# A nanobody against a Rothia DUF559 domain-containing protein

The target is a DUF559 domain-containing protein from Rothia, possibly a single domain of it: MADLVNPLSESAGESLVVYFLDEFGFPPCQQQVWVEGGGRRYRPDFMWPECMIILEFDGNIKYAGSNREQVFGQQNEREAWLRGRGYNVVRTNWHEVIYRPQLLAEKLKRAFASAGVYL

The starting nanobody, numbered sequentially along its chain, is: QVQLQESGGGLVQPGGSLRLSCAASGFTIYSKAMRWYRQAPGEEREFVAFILAGGDDTNYADSVKGRFTISRDNGKNTLYLQMNSLKPEDTAVYFCVALISVNSNSWGQGTQVTVSS

Modelled complex:
Amino acid sequence: MADLVNPLSESAGESLVVYFLDEFGFPPCQQQVWVEGGGRRYRPDFMWPECMIILEFDGNIKYAGSNREQVFGQQNEREAWLRGRGYNVVRTNWHEVIYRPQLLAEKLKRAFASAGVYL
Amino acid sequence: QVQLQESGGGLVQPGGSLRLSCAASGFTIYSKAMRWYRQAPGEEREFVAFILAGGDDTNYADSVKGRFTISRDNGKNTLYLQMNSLKPEDTAVYFCVALISVNSNSWGQGTQVTVSS
């Protein structure tokens, strides 16, 4: 297990989330899917489109080394925009996935239950 | 077989009100997340409102918040959309949608709402 302060690479972080979902029995999610509306579009990290559930890997310095203020603003604005379009947004980060995965699993199970999907 | 049948659409003047109904059969409406979507001519379908399974938790698109109310009558197995303070931009075909399973939604055929003077 890595003890590094630095966050995982984007592709390594994505792979970790995929392994987590499979290990805890969640349905496969989609990536690379755009949400569009109001002249804007955003690509969530992971989503279950039919359930309108989005799993966002919390913004971190590894992605936005060029503009820290922009990264934080974009994530909060992006989440608000997604919620305004009817999505249930669940946030996580690499620390939670690695060290507190059962906490994340509980959050996701509640999101699915709210959609009427009991896992 | 799951079926959703919308009704209550029509022509209304700006500022008016309409109440849409969606009668469900083949499942218990309380047990599923239910939604309204709409589609204006030449546009993609857009989220309007939802109500969560097993409760009264709701959410609305920003464009309709404060004007539209989603509700259901479990005794009649019917979903409603009360639309107040209607605007021309609310003109669309409105669809009732049920999440049947994690990868499957059931859609009604839609009801036309036209807001015009």
């Amino acid at each position: 297990m890595a003890d590094l302060v630095n966050p995982l690479s984007e592709s390594a972080g994505e792979s970790l989330v995929v392994y987590f979902l499979d290990e805890f029995g969640f349905p496969p999610c989609q990536q690379q899917v755009w949400v569009e509306g109001g002249g804007r579009r955003y690509r969530p990290d992971f989503m279950w489109p039919e359930c309108m559930i989005i799993l966002e890997f919390d913004g971190n310095i590894k992605y936005a080394g060029s503009n820290r203020e922009q990264v934080f603003g974009q994530q909060n604005e992006r989440e608000a925009w997604l919620r305004g379009r009817g999505y249930n947004v669940v946030r996580t980060n690499w620390h939670e996935v690695i060290y507190r995965p059962q906490l994340l699993a509980e959050k996701l199970k509640r999101a699915f239950a709210s959609a009427g999907v009991y896992l | 077989q799951v079926q959703l049948q919308e009704s209550g659409g029509g022509l209304v003047q700006p500022g008016g009100s309409l109440r849409l109904s969606c009668a469900a059969s083949g499942f218990t409406i309380y047990s599923k997340a239910m939604r309204w979507y709409r589609q204006a001519p030449g546009e993609e379908r857009e989220f309007v409102a939802f109500i969560l399974a097993g409760g009264d938790d709701t959410n609305y698109a920003d464009s309709v918040k404060g004007r539209f109310t989603i509700s259901r009558d479990n005794g009649k197995n019917t979903l409603y959309l009360q639309m107040n303070s209607l605007k021309p931009e609310d003109t669309a075909v409105y669809f009732c949608v049920a999440l049947i399973s994690v990868n499957s939604n059931s859609w009604g055929q839609g009801t036309q709402v036209t807001v015009s003077s």

Every gain, loss and tie described here, like every structure, is computed rather than measured.

## The CDR loops

Tyr30 to Arg, Ser31 to Asn and Val102 to Tyr in the binder: good idea or bad idea? Good idea: predicted affinity rises, and this variant becomes the working design. In CDR3, Val102 rests against target Pro27 and Cys51, whereas tyrosine lies against Pro27, Pro28 and Val117. Aromatic rings often pack well on prolines, which may explain the gain. In CDR1, position 30 has no lasting contact either way, and Asn31 grazes target Tyr118 as well as Gly116. Still, no single substitution can claim the credit.

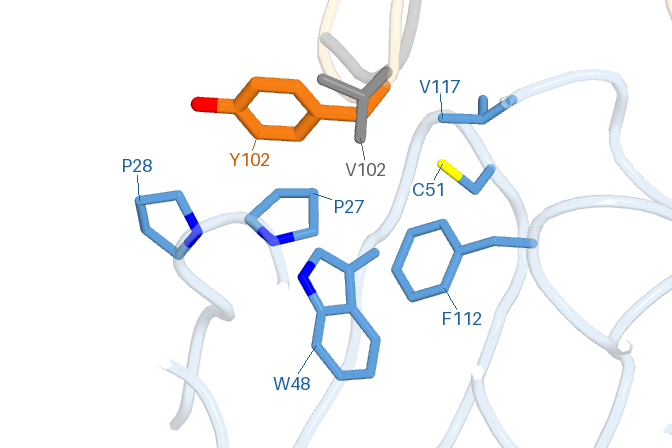
Val102 to Tyr, with the old side chain gray, the new one orange, and target residues including Pro27, Pro28 and Val117 blue. Here and below, any dashes link polar atoms that lie close in one sampled model; the text goes by what most predictions agree on, which may be fewer bonds.

What is your verdict on Leu52 to Met with Tyr102 to Arg: tighter, looser or the same? Far looser, by prediction. CDR2's Leu52 sits against target Ser114 and Tyr102 covers the prolines, but the variant cannot be reliably placed. Putting a charge on that nonpolar patch may be the cost.

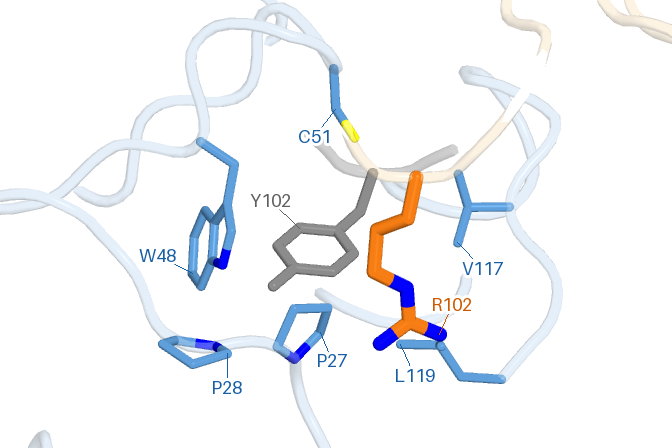
Tyr102 to Arg, beside target Pro27, Pro28 and Trp48.

Would Asn103 to Arg with Asn105 to His be worth keeping? No, predicted binding falls sharply. Both CDR3 asparagines only brush target Glu50 in the working design, and the variant's placement is uncertain, so the contacts leave this unexplained.

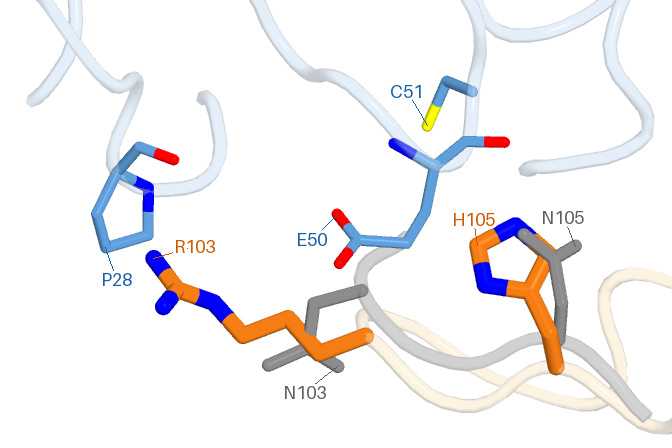
Asn103 to Arg and Asn105 to His, laid onto the earlier pose near target Glu50 and Cys51.

Is Leu99 to Ile a good idea? Yes, modelled affinity rises, and the substitution is kept. This CDR3 residue stays against target Cys51 and Ala115 but leaves Glu50. Elsewhere, binder Arg35 gains a hydrogen bond to the backbone of target Gly86, while Tyr102 loses target Val117. Branching closer to the backbone may let the binder settle differently.

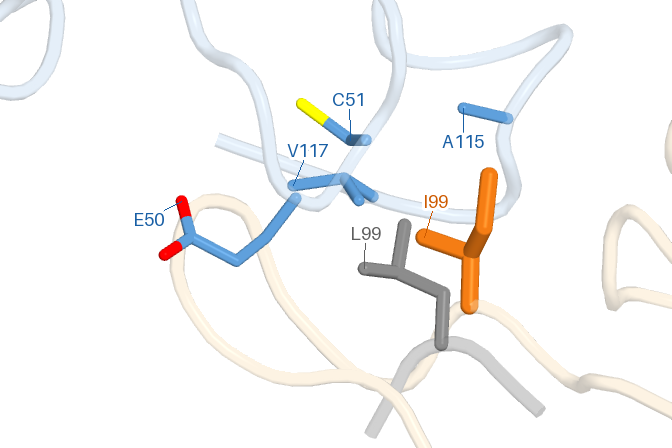
Leu99 to Ile, with target Glu50, Cys51 and Ala115.

Tighter, looser or the same with Lys32 to Leu, Tyr102 to Val and Ser104 to His? Much looser, the prediction says. CDR1's position 32 loses its faint touch on target Gly116, and position 104 still skims target Glu50. Val102 gives up target Pro28 but meets Trp48, Cys51 and Phe112 alongside Pro27. Touching more residues need not make a better design.

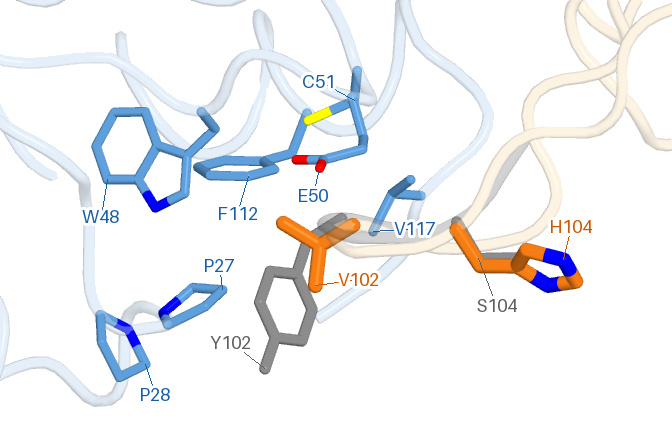
Tyr102 to Val and Ser104 to His, with target Pro27, Trp48, Glu50 and Phe112.

Should we keep Ala33 to Asn together with Tyr102 to Arg? No, computed binding declines steeply, and no dependable arrangement emerges. CDR1's Ala33 fits against target Ala115, so asparagine may crowd that spot, while arginine may again suit the target's prolines poorly.

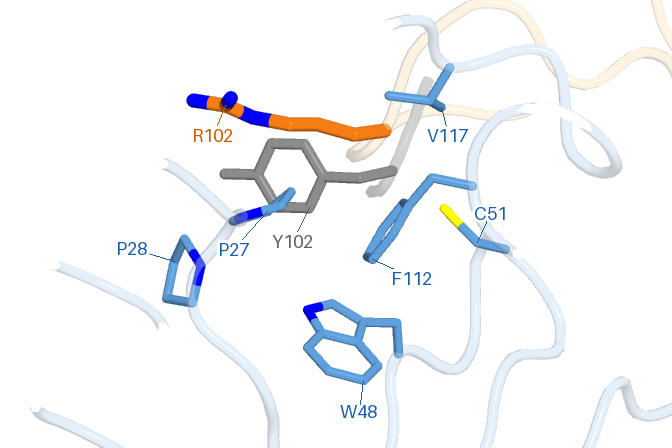
Tyr102 to Arg, near target Pro27, Pro28 and Phe112.

Leu52 to Ala: good idea or bad? Neither, really: predicted binding holds about steady, and the working design keeps leucine. Alanine still reaches target Ser114, suggesting that the longer side chain adds little, although binder Arg35 loses its bond to target Gly86.

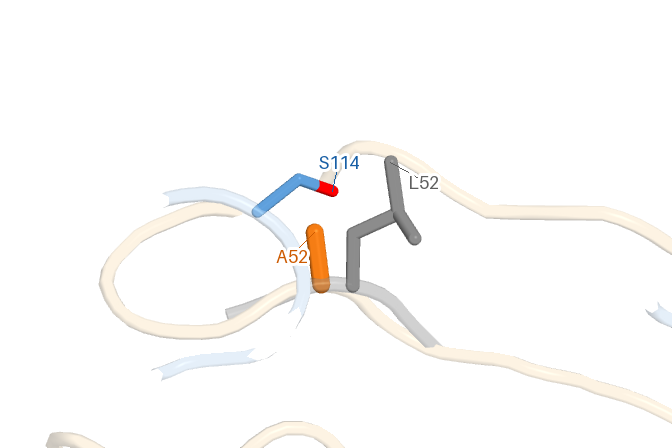
Leu52 to Ala, beside target Ser114.

How would you call Lys32 to Ala with Ala33 to Ser? Tighter, by prediction, and both carry forward. Position 32 shifts its glancing contact from target Gly116 to Ala115. Ser33 preserves the packing on target Ala115 and adds a hydrogen bond to it. That bond joins backbone to backbone, so the pair may help by adjusting how the loop lies.

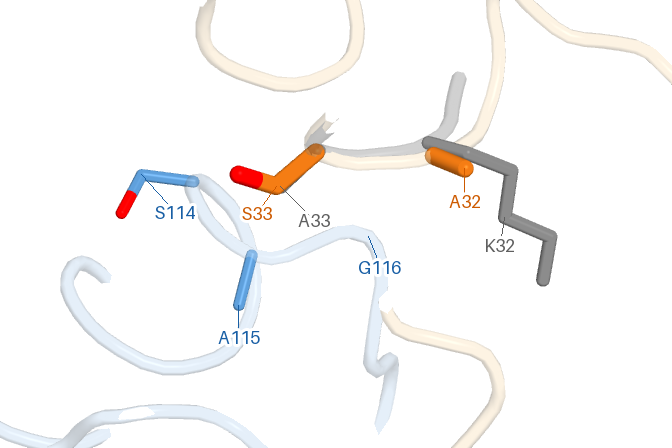
Lys32 to Ala and Ala33 to Ser, with target Ser114, Ala115 and Gly116.

## Around target Glu50, Met52 and the prolines

If Arg35 to Ser were adopted, would it earn its place? No, expected binding drops heavily. At the end of CDR1, Arg35 leans on target Met52 and hydrogen-bonds to the Gly86 backbone. Serine is probably too short for either job, and the variant has no trustworthy pose.

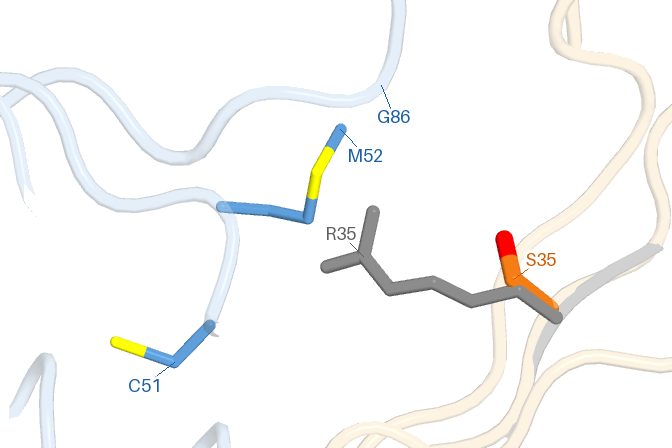
Arg35 to Ser, laid onto the earlier pose near target Met52 and Gly86.

Is Asn105 to Phe a good move or a bad one? A bad one, with far lower predicted affinity. In the current working design, Asn105 hydrogen-bonds to the backbone of target Glu50. A phenyl ring adds bulk and cannot make that bond, which may be why the complex becomes uncertain.

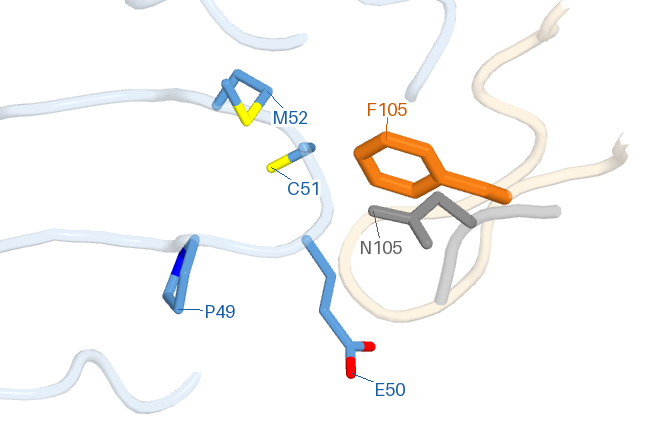
Asn105 to Phe, with target Pro49, Glu50, Cys51 and Met52.

Your verdict on Ala32 to Val with Tyr102 to Glu? Far looser in the computation, with no clear docking position. Ala32 only grazes target Ala115, whereas Tyr102 covers target Pro27 and Pro28. Burying a carboxylate there is plausibly costly, though valine may contribute too.

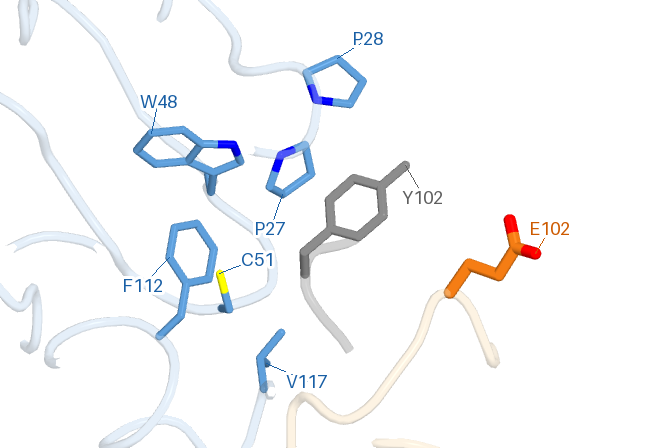
Tyr102 to Glu, laid onto the earlier pose near target Pro27, Pro28 and Trp48.

Would Arg35 to Lys be worth adopting? No, predicted binding declines greatly, and the pose is unreliable. Lysine preserves the charge, so charge alone seems insufficient. Arginine's longer reach and flat guanidinium group may be what lets it engage both target Met52 and Gly86.

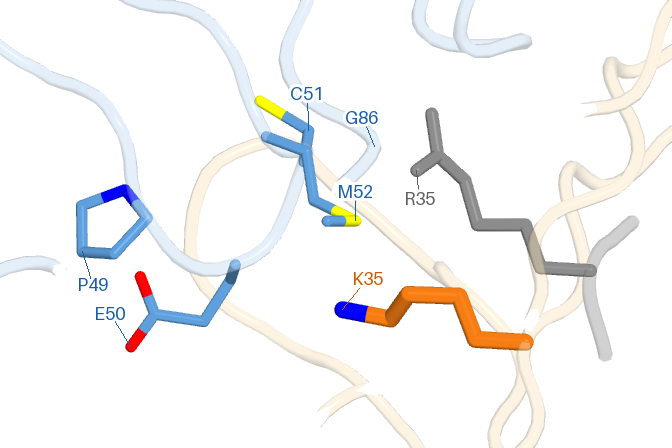
Arg35 to Lys, with target Glu50, Met52 and Gly86.

## Target Ser114, Ala115 and the surface under CDR3

Leu52 to Ala with Ser104 to Tyr: good idea or bad? Good: predicted affinity rises, and both join the working design. Position 52 still meets target Ser114 and position 104 still just brushes target Glu50, so the contacts offer no explanation. Alanine's earlier tie points toward the tyrosine, but that comparison involves a different CDR1.

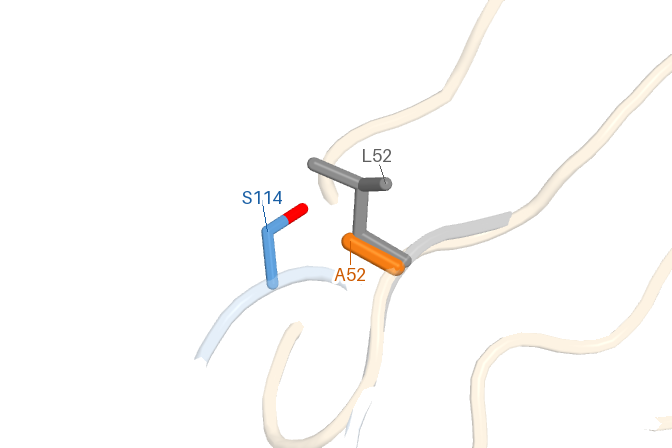
Leu52 to Ala, next to target Ser114.

Does Ser33 to Leu with Tyr102 to Leu tighten binding, loosen it or leave it alone? It is predicted to loosen it greatly. Leu33 touches target Ala115 without the backbone bond, Leu102 trades target Pro28 for Cys51, and binder Ile99 loses Ala115. Binder Phe47 gains packing on target Gly84, and binder Asn105 a hydrogen bond to target Glu50, but these apparently do not compensate.

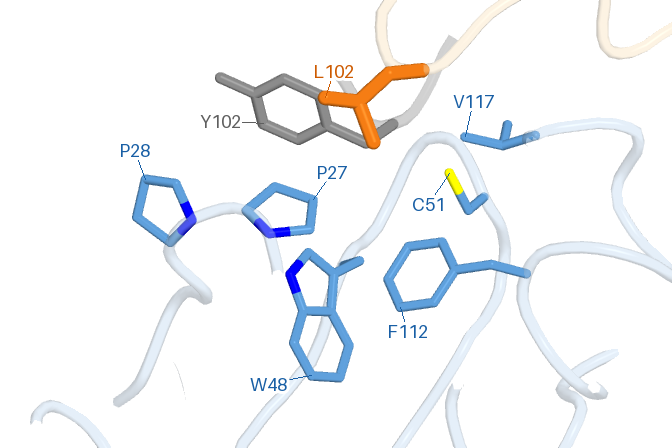
Tyr102 to Leu, with target Pro27, Pro28 and Cys51.

Are Ala52 to Ser and Tyr102 to Val worth keeping together? No, modelled binding declines. Ser52 retains target Ser114, while Val102 exchanges target Pro28 for Trp48. Binder Ser33 gains a hydrogen bond to the backbone of target Ala115, but binder Ile99 slips off that residue. Lost packing may outweigh the new bond.

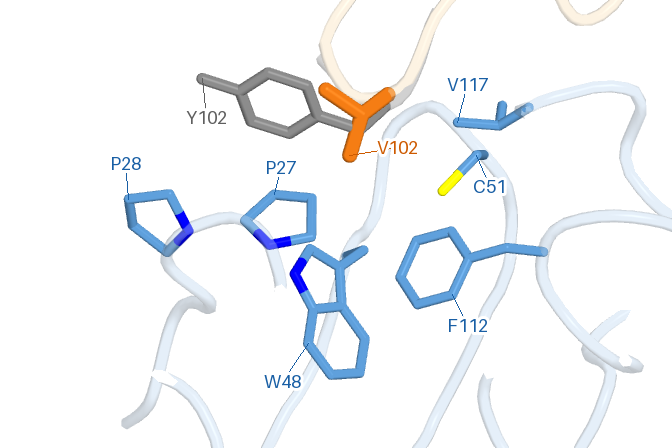
Tyr102 to Val, with target Pro27, Pro28 and Trp48.

Ser33 to Lys, Ile99 to Phe and Asn103 to His: good idea or bad? Bad: predicted affinity falls a long way, and no convincing pose remains. Ser33 and Ile99 both press on target Ala115, with Ile99 also against target Cys51 and Met52, while Asn103 merely skims target Glu50. Enlarging the two closely fitted residues may overfill the site, though the three effects cannot be separated.

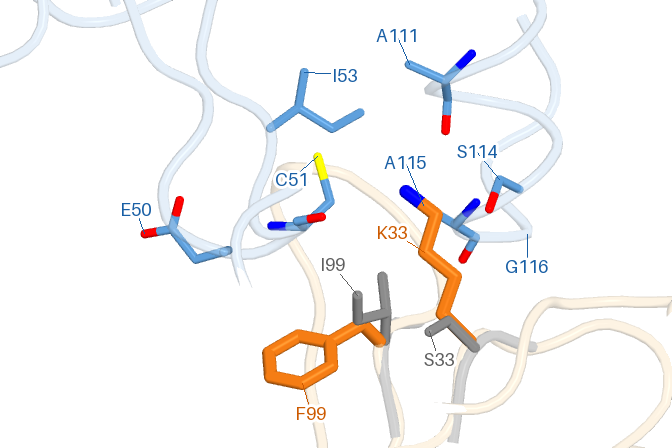
Ser33 to Lys and Ile99 to Phe, laid onto the earlier pose near target Cys51, Ser114 and Ala115.

## The whole interface

The best design carries Arg30, Asn31, Ala32, Ser33, Ala52, Ile99, Tyr102 and Tyr104. It is predicted to bind far better than the start, with a confidently modelled interface.

Its sequence is: QVQLQESGGGLVQPGGSLRLSCAASGFTIRNASMRWYRQAPGEEREFVAFIAAGGDDTNYADSVKGRFTISRDNGKNTLYLQMNSLKPEDTAVYFCVAIISYNYNSWGQGTQVTVSS

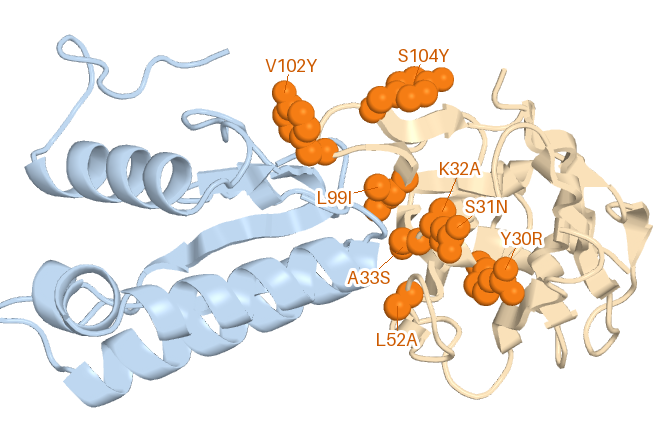
The final complex, with the target pale blue, the binder pale orange and side chains that differ from the start as orange spheres.

So what does this target want? The predictions favor hydrogen bonds to its backbone: from binder Ser33 to target Ala115, Arg35 to Gly86, Glu44 to Gly38, Ala53 to Ser114, Asn59 to Arg83 and Asn105 to Glu50. They also favor close packing, with binder Ile99 on target Cys51, Met52 and Ala115, binder Tyr102 on the prolines, and binder Phe47 on target Arg85 and Gly86. Binder positions 44, 47, 53 and 59 are never varied, so their preferences remain untested.

Single substitutions support arginine at 35, isoleucine at 99 and asparagine at 105, and suggest that alanine suffices at 52. Combined substitutions point, less firmly, to a small residue at 33 and tyrosine at 102. The predictions favor avoiding serine or lysine at 35, bulky rings at 105, large side chains at 33, and charged or smaller aliphatic residues at 102.